# Reshaping a minibinder against a DtxR-type protein

Our starting design was a helical minibinder of 87 residues, modelled with its first and second helices lying against a largely helical surface and its fourth helix touching alongside. The target was an HTH dtxR-type domain-containing protein from the Terrabacteria group, possibly just one domain of it.

Target sequence: MIKLTPSQEDYLETIYLEAEKNGCAKVTDIAKLLDVKKASVTGALSSLCEKGLINYAPYAPITLTAEGEKEAKKILQRHEVMSVFLKNILHLSEDESTLNACRMEHIMTEEMFSRIKSFSAFIQDYCSKNQDFSRQIENLYK

Starting design: DQARELRRVAKRLRIYLILYAKDRANGDAADDDDVSARIRAYARILAQLSGDEGFAEVLASEDLSDDEVAERVSKVLDKFFKRLLER

Here is the predicted structure of the unmutated complex.
């Protein structure tokens, strides 16, 4: 199991973004996008490389490995799971759900993510089959 | 603070739009209503946090399809990131 700090997740996502847009990532661009010093970027890239998540070598483009892409997509999925929970289970507005999902995704543990995902799926399915329960939930939030 | 939140939201929207475009190209156009609402929510949040009129202008436009909204938001976001990189 690969464990990343919130900072490492931000770097990996940023590298994913730049690679999708430009084919690779550059240290200077990452530094500007994350508002950090270039020395901090090079340290984070070395750590991600040691974990097998990026290709990082002198005079070569910075790209994701297959495992790095898999991890980046997992991190992106956290936002979606949180947004669905906030919108569909807690009935928050689209704006409130989106903003809070962005705020919370950095602190969510894998167990928290997994439980929220499972609980959301269960409740959505149950509500689709039980109008009385669905109405009770709507009334709870009024 | 708000500057970090702005960058985080903008980064998320760019990633989401890229993934959305890949899914549309592959014919996976599931949940169009959810995608449109999400893109509009991101644009509203960025308009509020950044004051960038480009996002607000797209939101004020009438009769745009979901794909047209996504395309225009993507272009405004590209300009936003380009300004970040000019330093």

Every structure and outcome here was computed, so the rankings describe predicted interface quality, untested by experiment.

On the binder's first helix, Lys11, Arg12, Arg14 and Lys22 paired with acidic target residues, while Ile15 rested against the target's Leu17 and Leu76. The second helix supplied salt bridges through Arg38 and Arg44, and the fourth brought Phe81 and Leu85 to the region around target Lys32 and Leu33. Each round began from the best design so far, and replacements were kept only when the variant ranked higher.

## Arg87 to His

Replacing the binder's terminal Arg87 with His gave a predicted gain and was kept. Arginine had grazed target Lys32, whereas histidine made no lasting contact. Removing a positive charge near that lysine may have helped. Elsewhere, binder Val9 came against target Cys102.

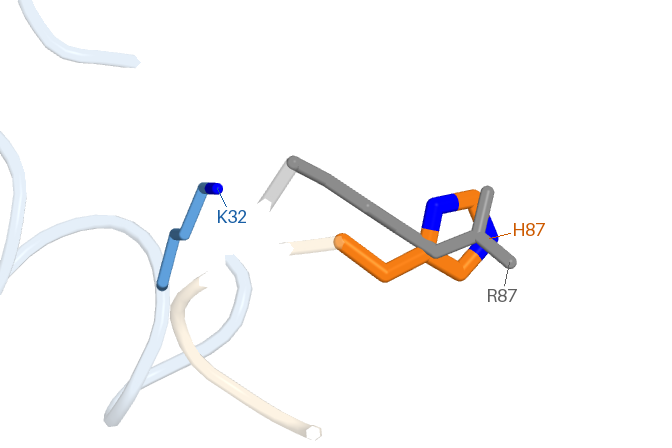
Arg87 to His beside target Lys32, with the old side chain gray, the new one orange and the target's residues blue. In every panel, a dashed line is a polar contact in that particular model; some don't hold up in repeat predictions, and the text doesn't count them.

## Arg38 to Tyr, Glu86 to Tyr

With Arg38 to Tyr and Glu86 to Tyr, the design ranked far lower and could not be placed reliably. Arg38 had formed salt bridges to target Glu80 and Glu94, which neutral tyrosine cannot reproduce. Glu86, on the fourth helix, had no regular partner, making the arginine the likelier cause.

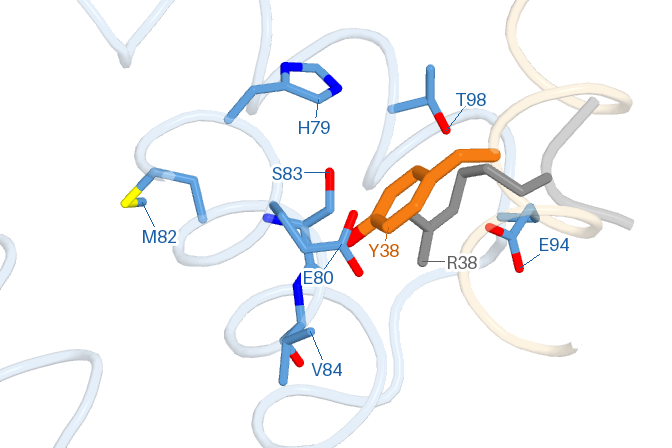
Arg38 to Tyr, overlaid on the earlier pose, near target Glu80 and Glu94.

## Arg12 to Tyr, Arg14 to Glu

Changing Arg12 to Tyr and Arg14 to Glu brought a large predicted loss and an uncertain placement. Arg12 had paired with target Glu13 and Glu105, and Arg14 with target Glu18. Removing both positive charges and adding a negative one probably suited this acidic surface poorly.

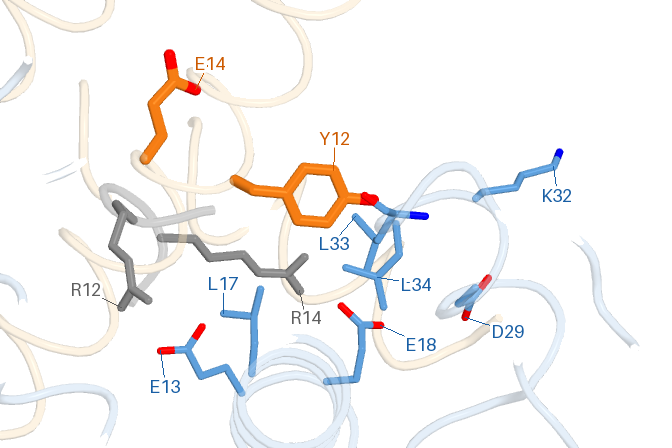
Arg12 to Tyr and Arg14 to Glu, overlaid on the earlier pose, near target Glu13, Leu17 and Glu18.

## Lys22 to Met, Arg44 to Asn

Lys22 to Met with Arg44 to Asn ranked far lower, leaving no dependable pose. Lys22 had paired with target Glu20, and Arg44 with target Asp95. Both new side chains were neutral, so forfeiting a salt bridge on each helix was a plausible cause.

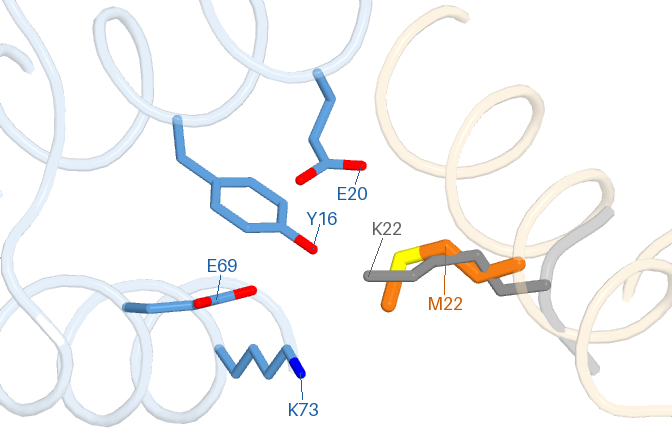
Lys22 to Met near target Tyr16 and Glu20.

## Val9 to Trp, Ile45 to Val

This round combined Val9 to Trp with Ile45 to Val, for a large predicted loss and an unresolved fit. Tryptophan may have been too bulky where Val9 had met target Cys102. The shorter valine may also have left a gap where Ile45 had covered target Thr98 and Leu99.

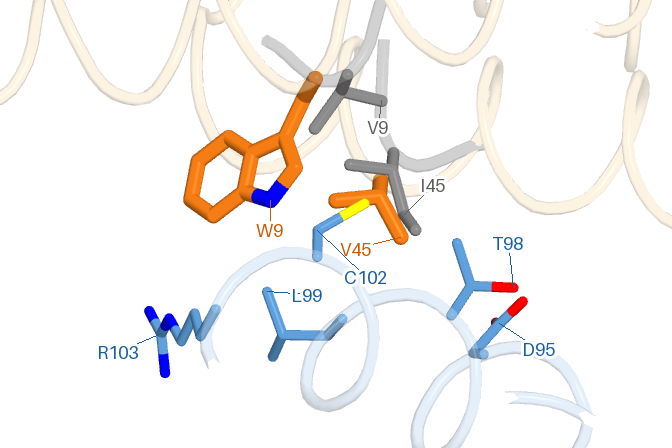
Val9 to Trp and Ile45 to Val near target Thr98, Leu99 and Cys102.

## Arg8 to Met, Ile15 to Leu

The variant carrying Arg8 to Met and Ile15 to Leu ranked lower. Arg8 had hydrogen-bonded to target His106, while methionine leaned on target Cys102, which binder Val9 no longer touched. Leucine preserved the contacts with target Leu17 and Leu76. Either replacement could have been responsible.

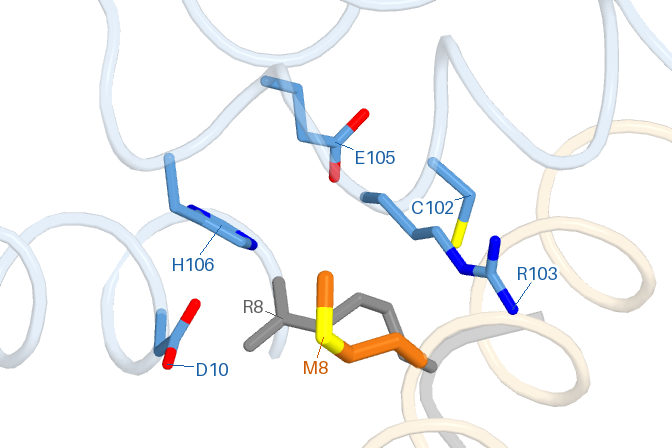
Arg8 to Met near target Cys102 and His106.

## Asp32 to Glu, Arg38 to Gly

Asp32 to Glu and Arg38 to Gly produced a large predicted loss, with no trustworthy placement. The binder's Asp32 sat in a loop without a consistent target partner. Glycine offered nothing to target Glu80 and Glu94, and may also have loosened the second helix.

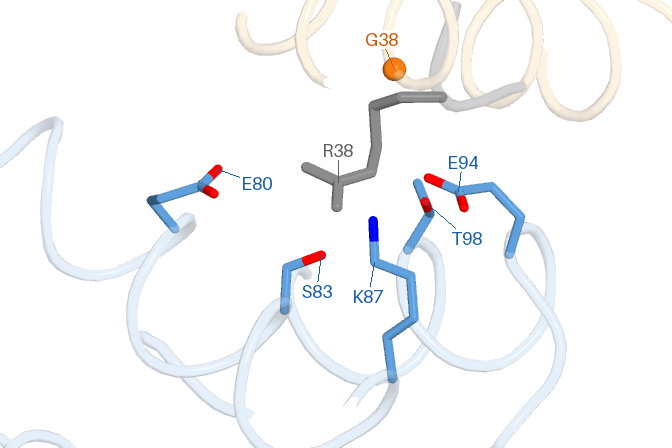
Arg38 to Gly near target Glu80, Lys87 and Glu94.

## Arg14 to Tyr, Leu85 to Lys

After Arg14 to Tyr and Leu85 to Lys, the design ranked lower. Tyrosine hydrogen-bonded to target Glu18 and Lys21, but the salt bridge to Glu18 was gone. Lys85 still touched target Lys32, without leucine's backbone hydrogen bond or its contact with target Leu33. The new hydrogen bonds apparently did not compensate.

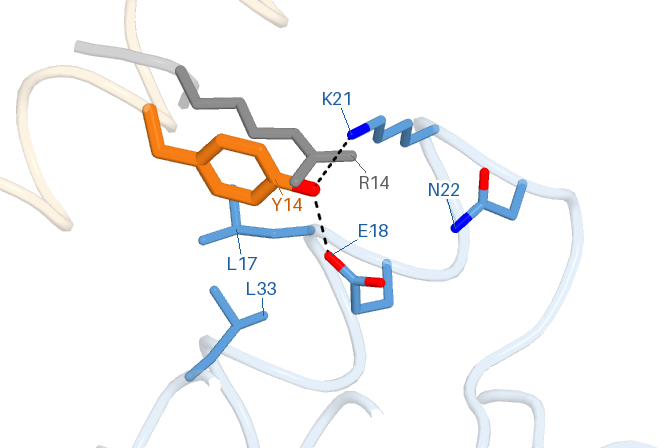
Arg14 to Tyr near target Glu18, Lys21 and Leu33.

## Arg12 to Gln

Arg12 to Gln, alone, gave a predicted loss. Glutamine stayed against target His79 and hydrogen-bonded to target Glu105, but gave up the salt bridges to Glu13 and Glu105 and the contact with Cys102. In this version of the binder, arginine's charge and reach seemed useful.

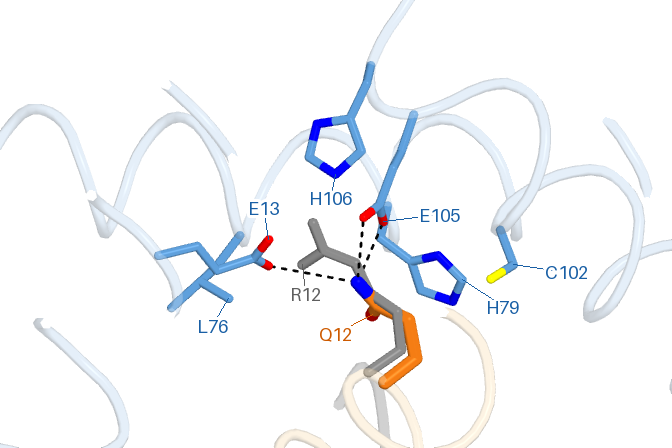
Arg12 to Gln near target Glu13, His79 and Glu105.

## Ile15 to Leu, His87 to Gln

Together, Ile15 to Leu and His87 to Gln ranked lower. Leucine met target Leu17 and Leu76 as isoleucine had, and glutamine brushed target Lys32. Binder Val9 lost target Cys102, but other contacts appeared, so the interface offered no clear explanation.

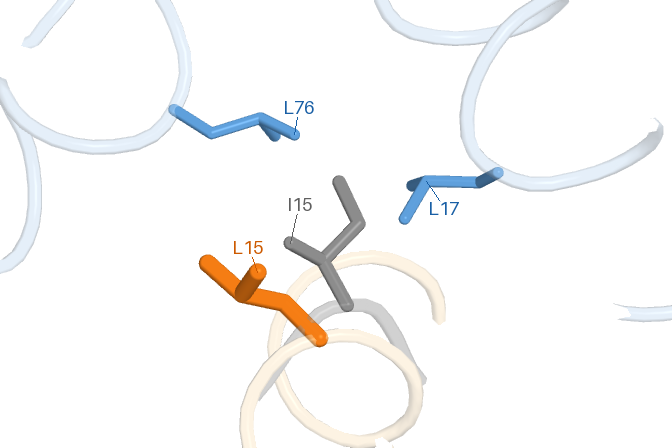
Ile15 to Leu beside target Leu17 and Leu76.

## Ala37 to Gly, Leu85 to Arg

Ala37 to Gly with Leu85 to Arg led to a predicted loss, and the pose was doubtful. Ala37 had touched target Glu94, and Leu85 had lain against target Lys32 and Leu33. Glycine may have weakened its helix, or that lysine may have repelled the arginine.

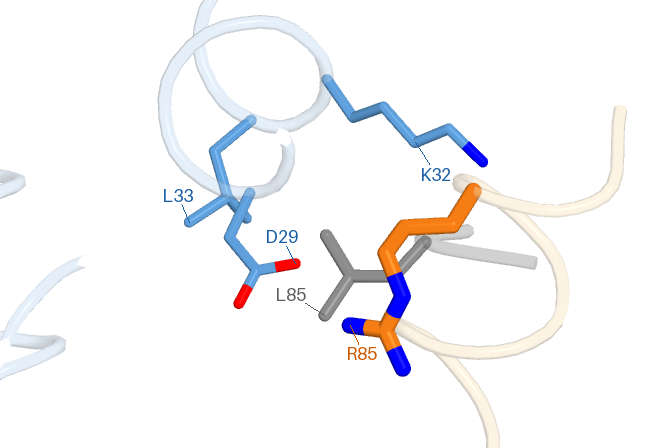
Leu85 to Arg, overlaid on the earlier pose, near target Asp29, Lys32 and Leu33.

## Val9 to Thr

The single replacement Val9 to Thr ranked far lower, with no reliable placement. Threonine is about valine's size but trades a methyl group for a hydroxyl. That suggested the spot facing target Cys102 preferred a nonpolar side chain.

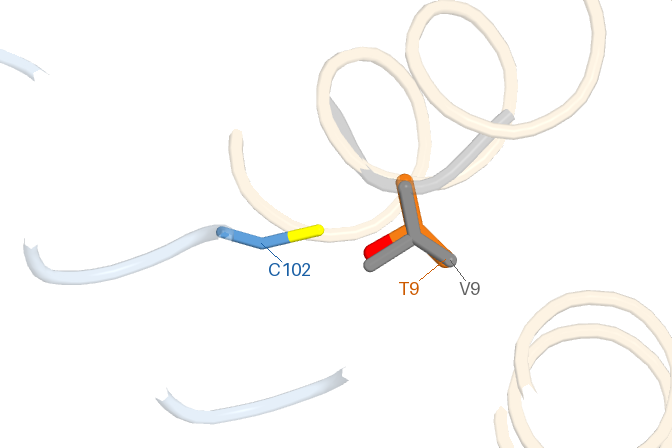
Val9 to Thr, overlaid on the earlier pose, beside target Cys102.

## Asp33 to His, Arg38 to Tyr

Pairing Asp33 to His with Arg38 to Tyr caused a large predicted loss and left the pose unsettled. Binder Asp33 had made no persistent contact. Every variant lacking Arg38 had fallen sharply, which implicated its salt bridges to target Glu80 and Glu94, although it was never replaced alone.

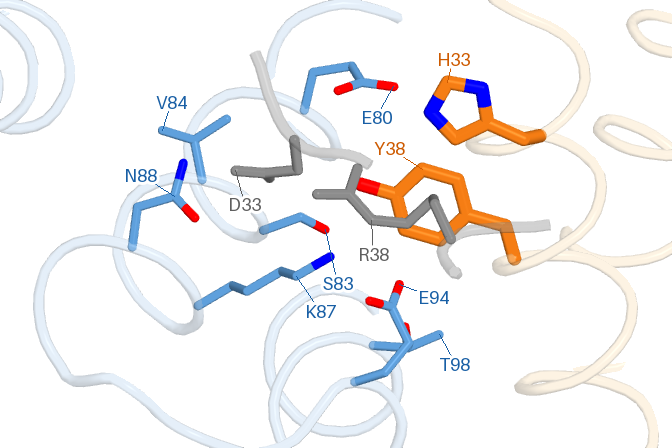
Arg38 to Tyr and Asp33 to His near target Glu80, Lys87 and Glu94.

## Ala37 to Thr, Tyr42 to Phe

With Ala37 to Thr and Tyr42 to Phe, the binder ranked far lower and its position became uncertain. Phenylalanine lacks the hydroxyl for Tyr42's hydrogen bond to target His79. Branched threonine may also have crowded target Glu94 or strained the second helix.

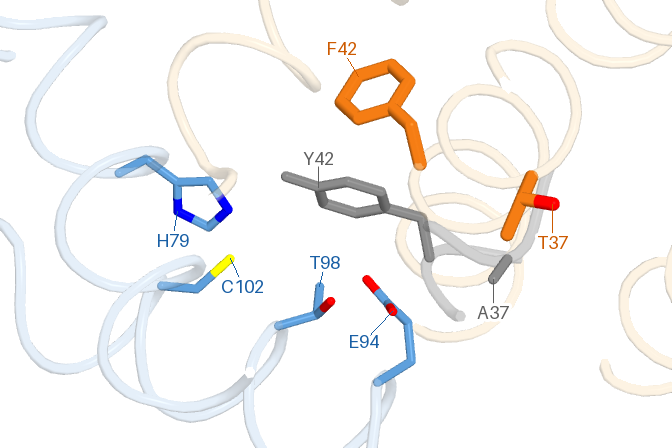
Tyr42 to Phe and Ala37 to Thr, overlaid on the earlier pose, near target His79, Glu94 and Thr98.

## Ala3 to Arg, Lys11 to Arg

Ala3 to Arg and Lys11 to Arg ranked higher, and both were kept. Arg3 formed a salt bridge to target Asp35, where alanine had no partner. Arg11 retained lysine's bridges to target Asp10 and Glu13 while also lying against Asp10 and Leu17. Longer positive side chains seemed to suit this acidic stretch, though their contributions were not separated.

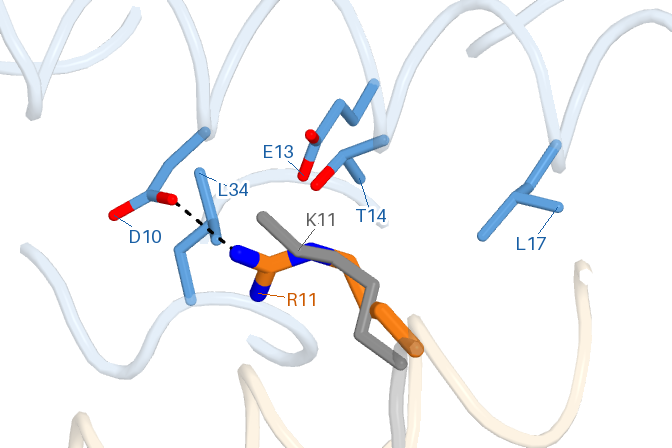
Lys11 to Arg near target Asp10, Glu13 and Leu17.

## Phe81 to Val, His87 to Gln

Phe81 to Val and His87 to Gln yielded a predicted gain and joined the best design so far. Valine only skimmed target Leu33, where phenylalanine had rested, and glutamine grazed target Lys32 much as histidine had. The benefit may have been indirect: binder Asp78 paired with target Lys21, and binder Arg4 hydrogen-bonded to the backbone of target Asp35.

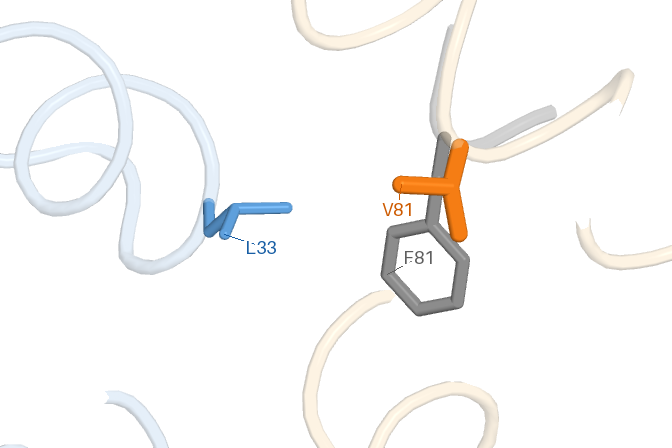
Phe81 to Val beside target Leu33.

## Ile15 to Phe, Ser74 to Val

The design with Ile15 to Phe and Ser74 to Val ranked far lower. Phenylalanine kept contact with target Leu76 but lost Leu17, and binder Arg14 lost its bridge to target Glu18. Binder position 74 had no stable contact before or after, so a poorly fitting ring was the likelier explanation.

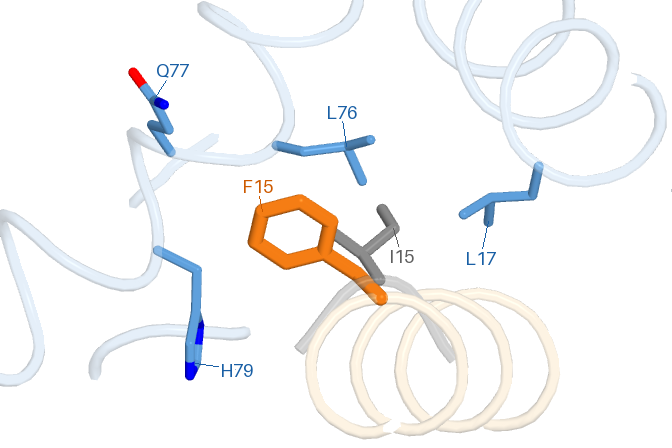
Ile15 to Phe near target Leu17 and Leu76.

## Arg12 to Gln, Tyr42 to Phe

Combining Arg12 to Gln with Tyr42 to Phe gave a large predicted loss. Glutamine exchanged the salt bridges to target Glu13 and Glu105 for a hydrogen bond to Glu105, while phenylalanine sat against target His79 and Thr98. Binder Arg4 and Arg7 also lost hydrogen bonds to the target's backbone, perhaps reflecting a shifted first helix.

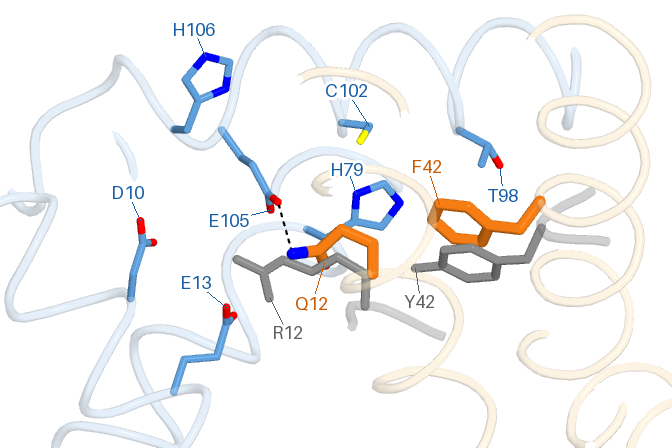
Arg12 to Gln and Tyr42 to Phe near target Glu13, His79, Thr98 and Glu105.

## Arg12 to Gln, Ile18 to Leu

Arg12 to Gln with Ile18 to Leu ranked higher, and both were kept. Glutamine again lacked the salt bridges, but held contact with target His79, Cys102 and Glu105, hydrogen-bonding to the last. Leu18 met target Tyr16 instead of Glu20, and binder Ile15 and Ala41 added contacts. Better packing may have outweighed the lost charge, without glutamine itself being an improvement.

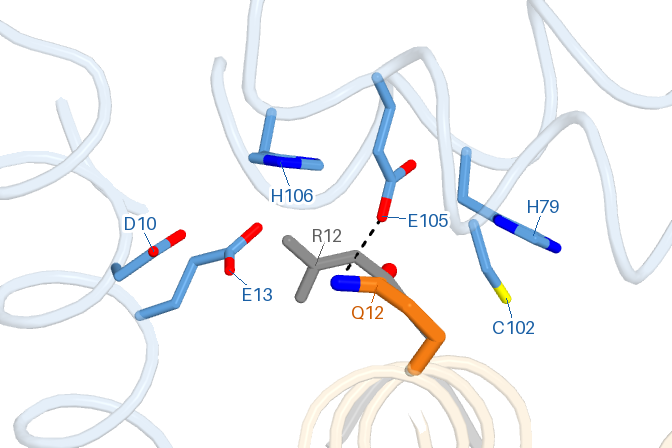
Arg12 to Gln near target His79, Cys102 and Glu105.

## The resulting design

That last variant was the overall best and ranked far higher than the start. It carried Ala3 to Arg, Lys11 to Arg, Arg12 to Gln, Ile18 to Leu, Phe81 to Val and Arg87 to Gln.

Final design: DQRRELRRVARQLRIYLLLYAKDRANGDAADDDDVSARIRAYARILAQLSGDEGFAEVLASEDLSDDEVAERVSKVLDKFVKRLLEQ

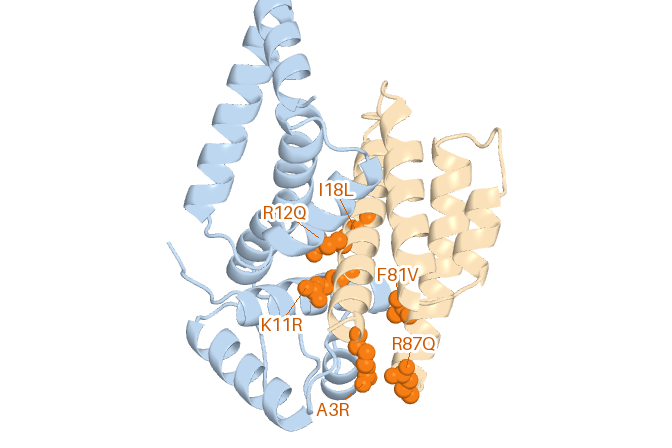
The final complex, with the target pale blue, the binder pale orange and the side chains that differ from the start as orange spheres.

## What this target wants from a binder

The predictions favored positive side chains facing the target's acidic residues: binder Arg3 at Asp35, Arg11 at Asp10 and Glu13, Arg14 at Glu18, and especially Arg38 at Glu80 and Glu94. Keeping binder Lys22 and Arg44 was also favored, though they were tested only together. Position 12 depended on context, with glutamine coming out ahead only alongside Leu18.

Among those charges, the predictions preferred modest nonpolar side chains: binder Val9 at target Cys102, Ile15 at Leu17 and Leu76, Leu18 at Tyr16, Ile45 at Thr98 and Leu99, and Leu85 at Leu33. They also favored retaining the binder's small Ala37, its Tyr42 beside target His79 and its Arg8 beside target His106.

The clearest thing to avoid was a polar side chain at binder position 9. Paired replacements also argued against neutralizing Arg14 or Arg38, putting aromatic rings at positions 9 or 15, and placing a positive charge at position 85.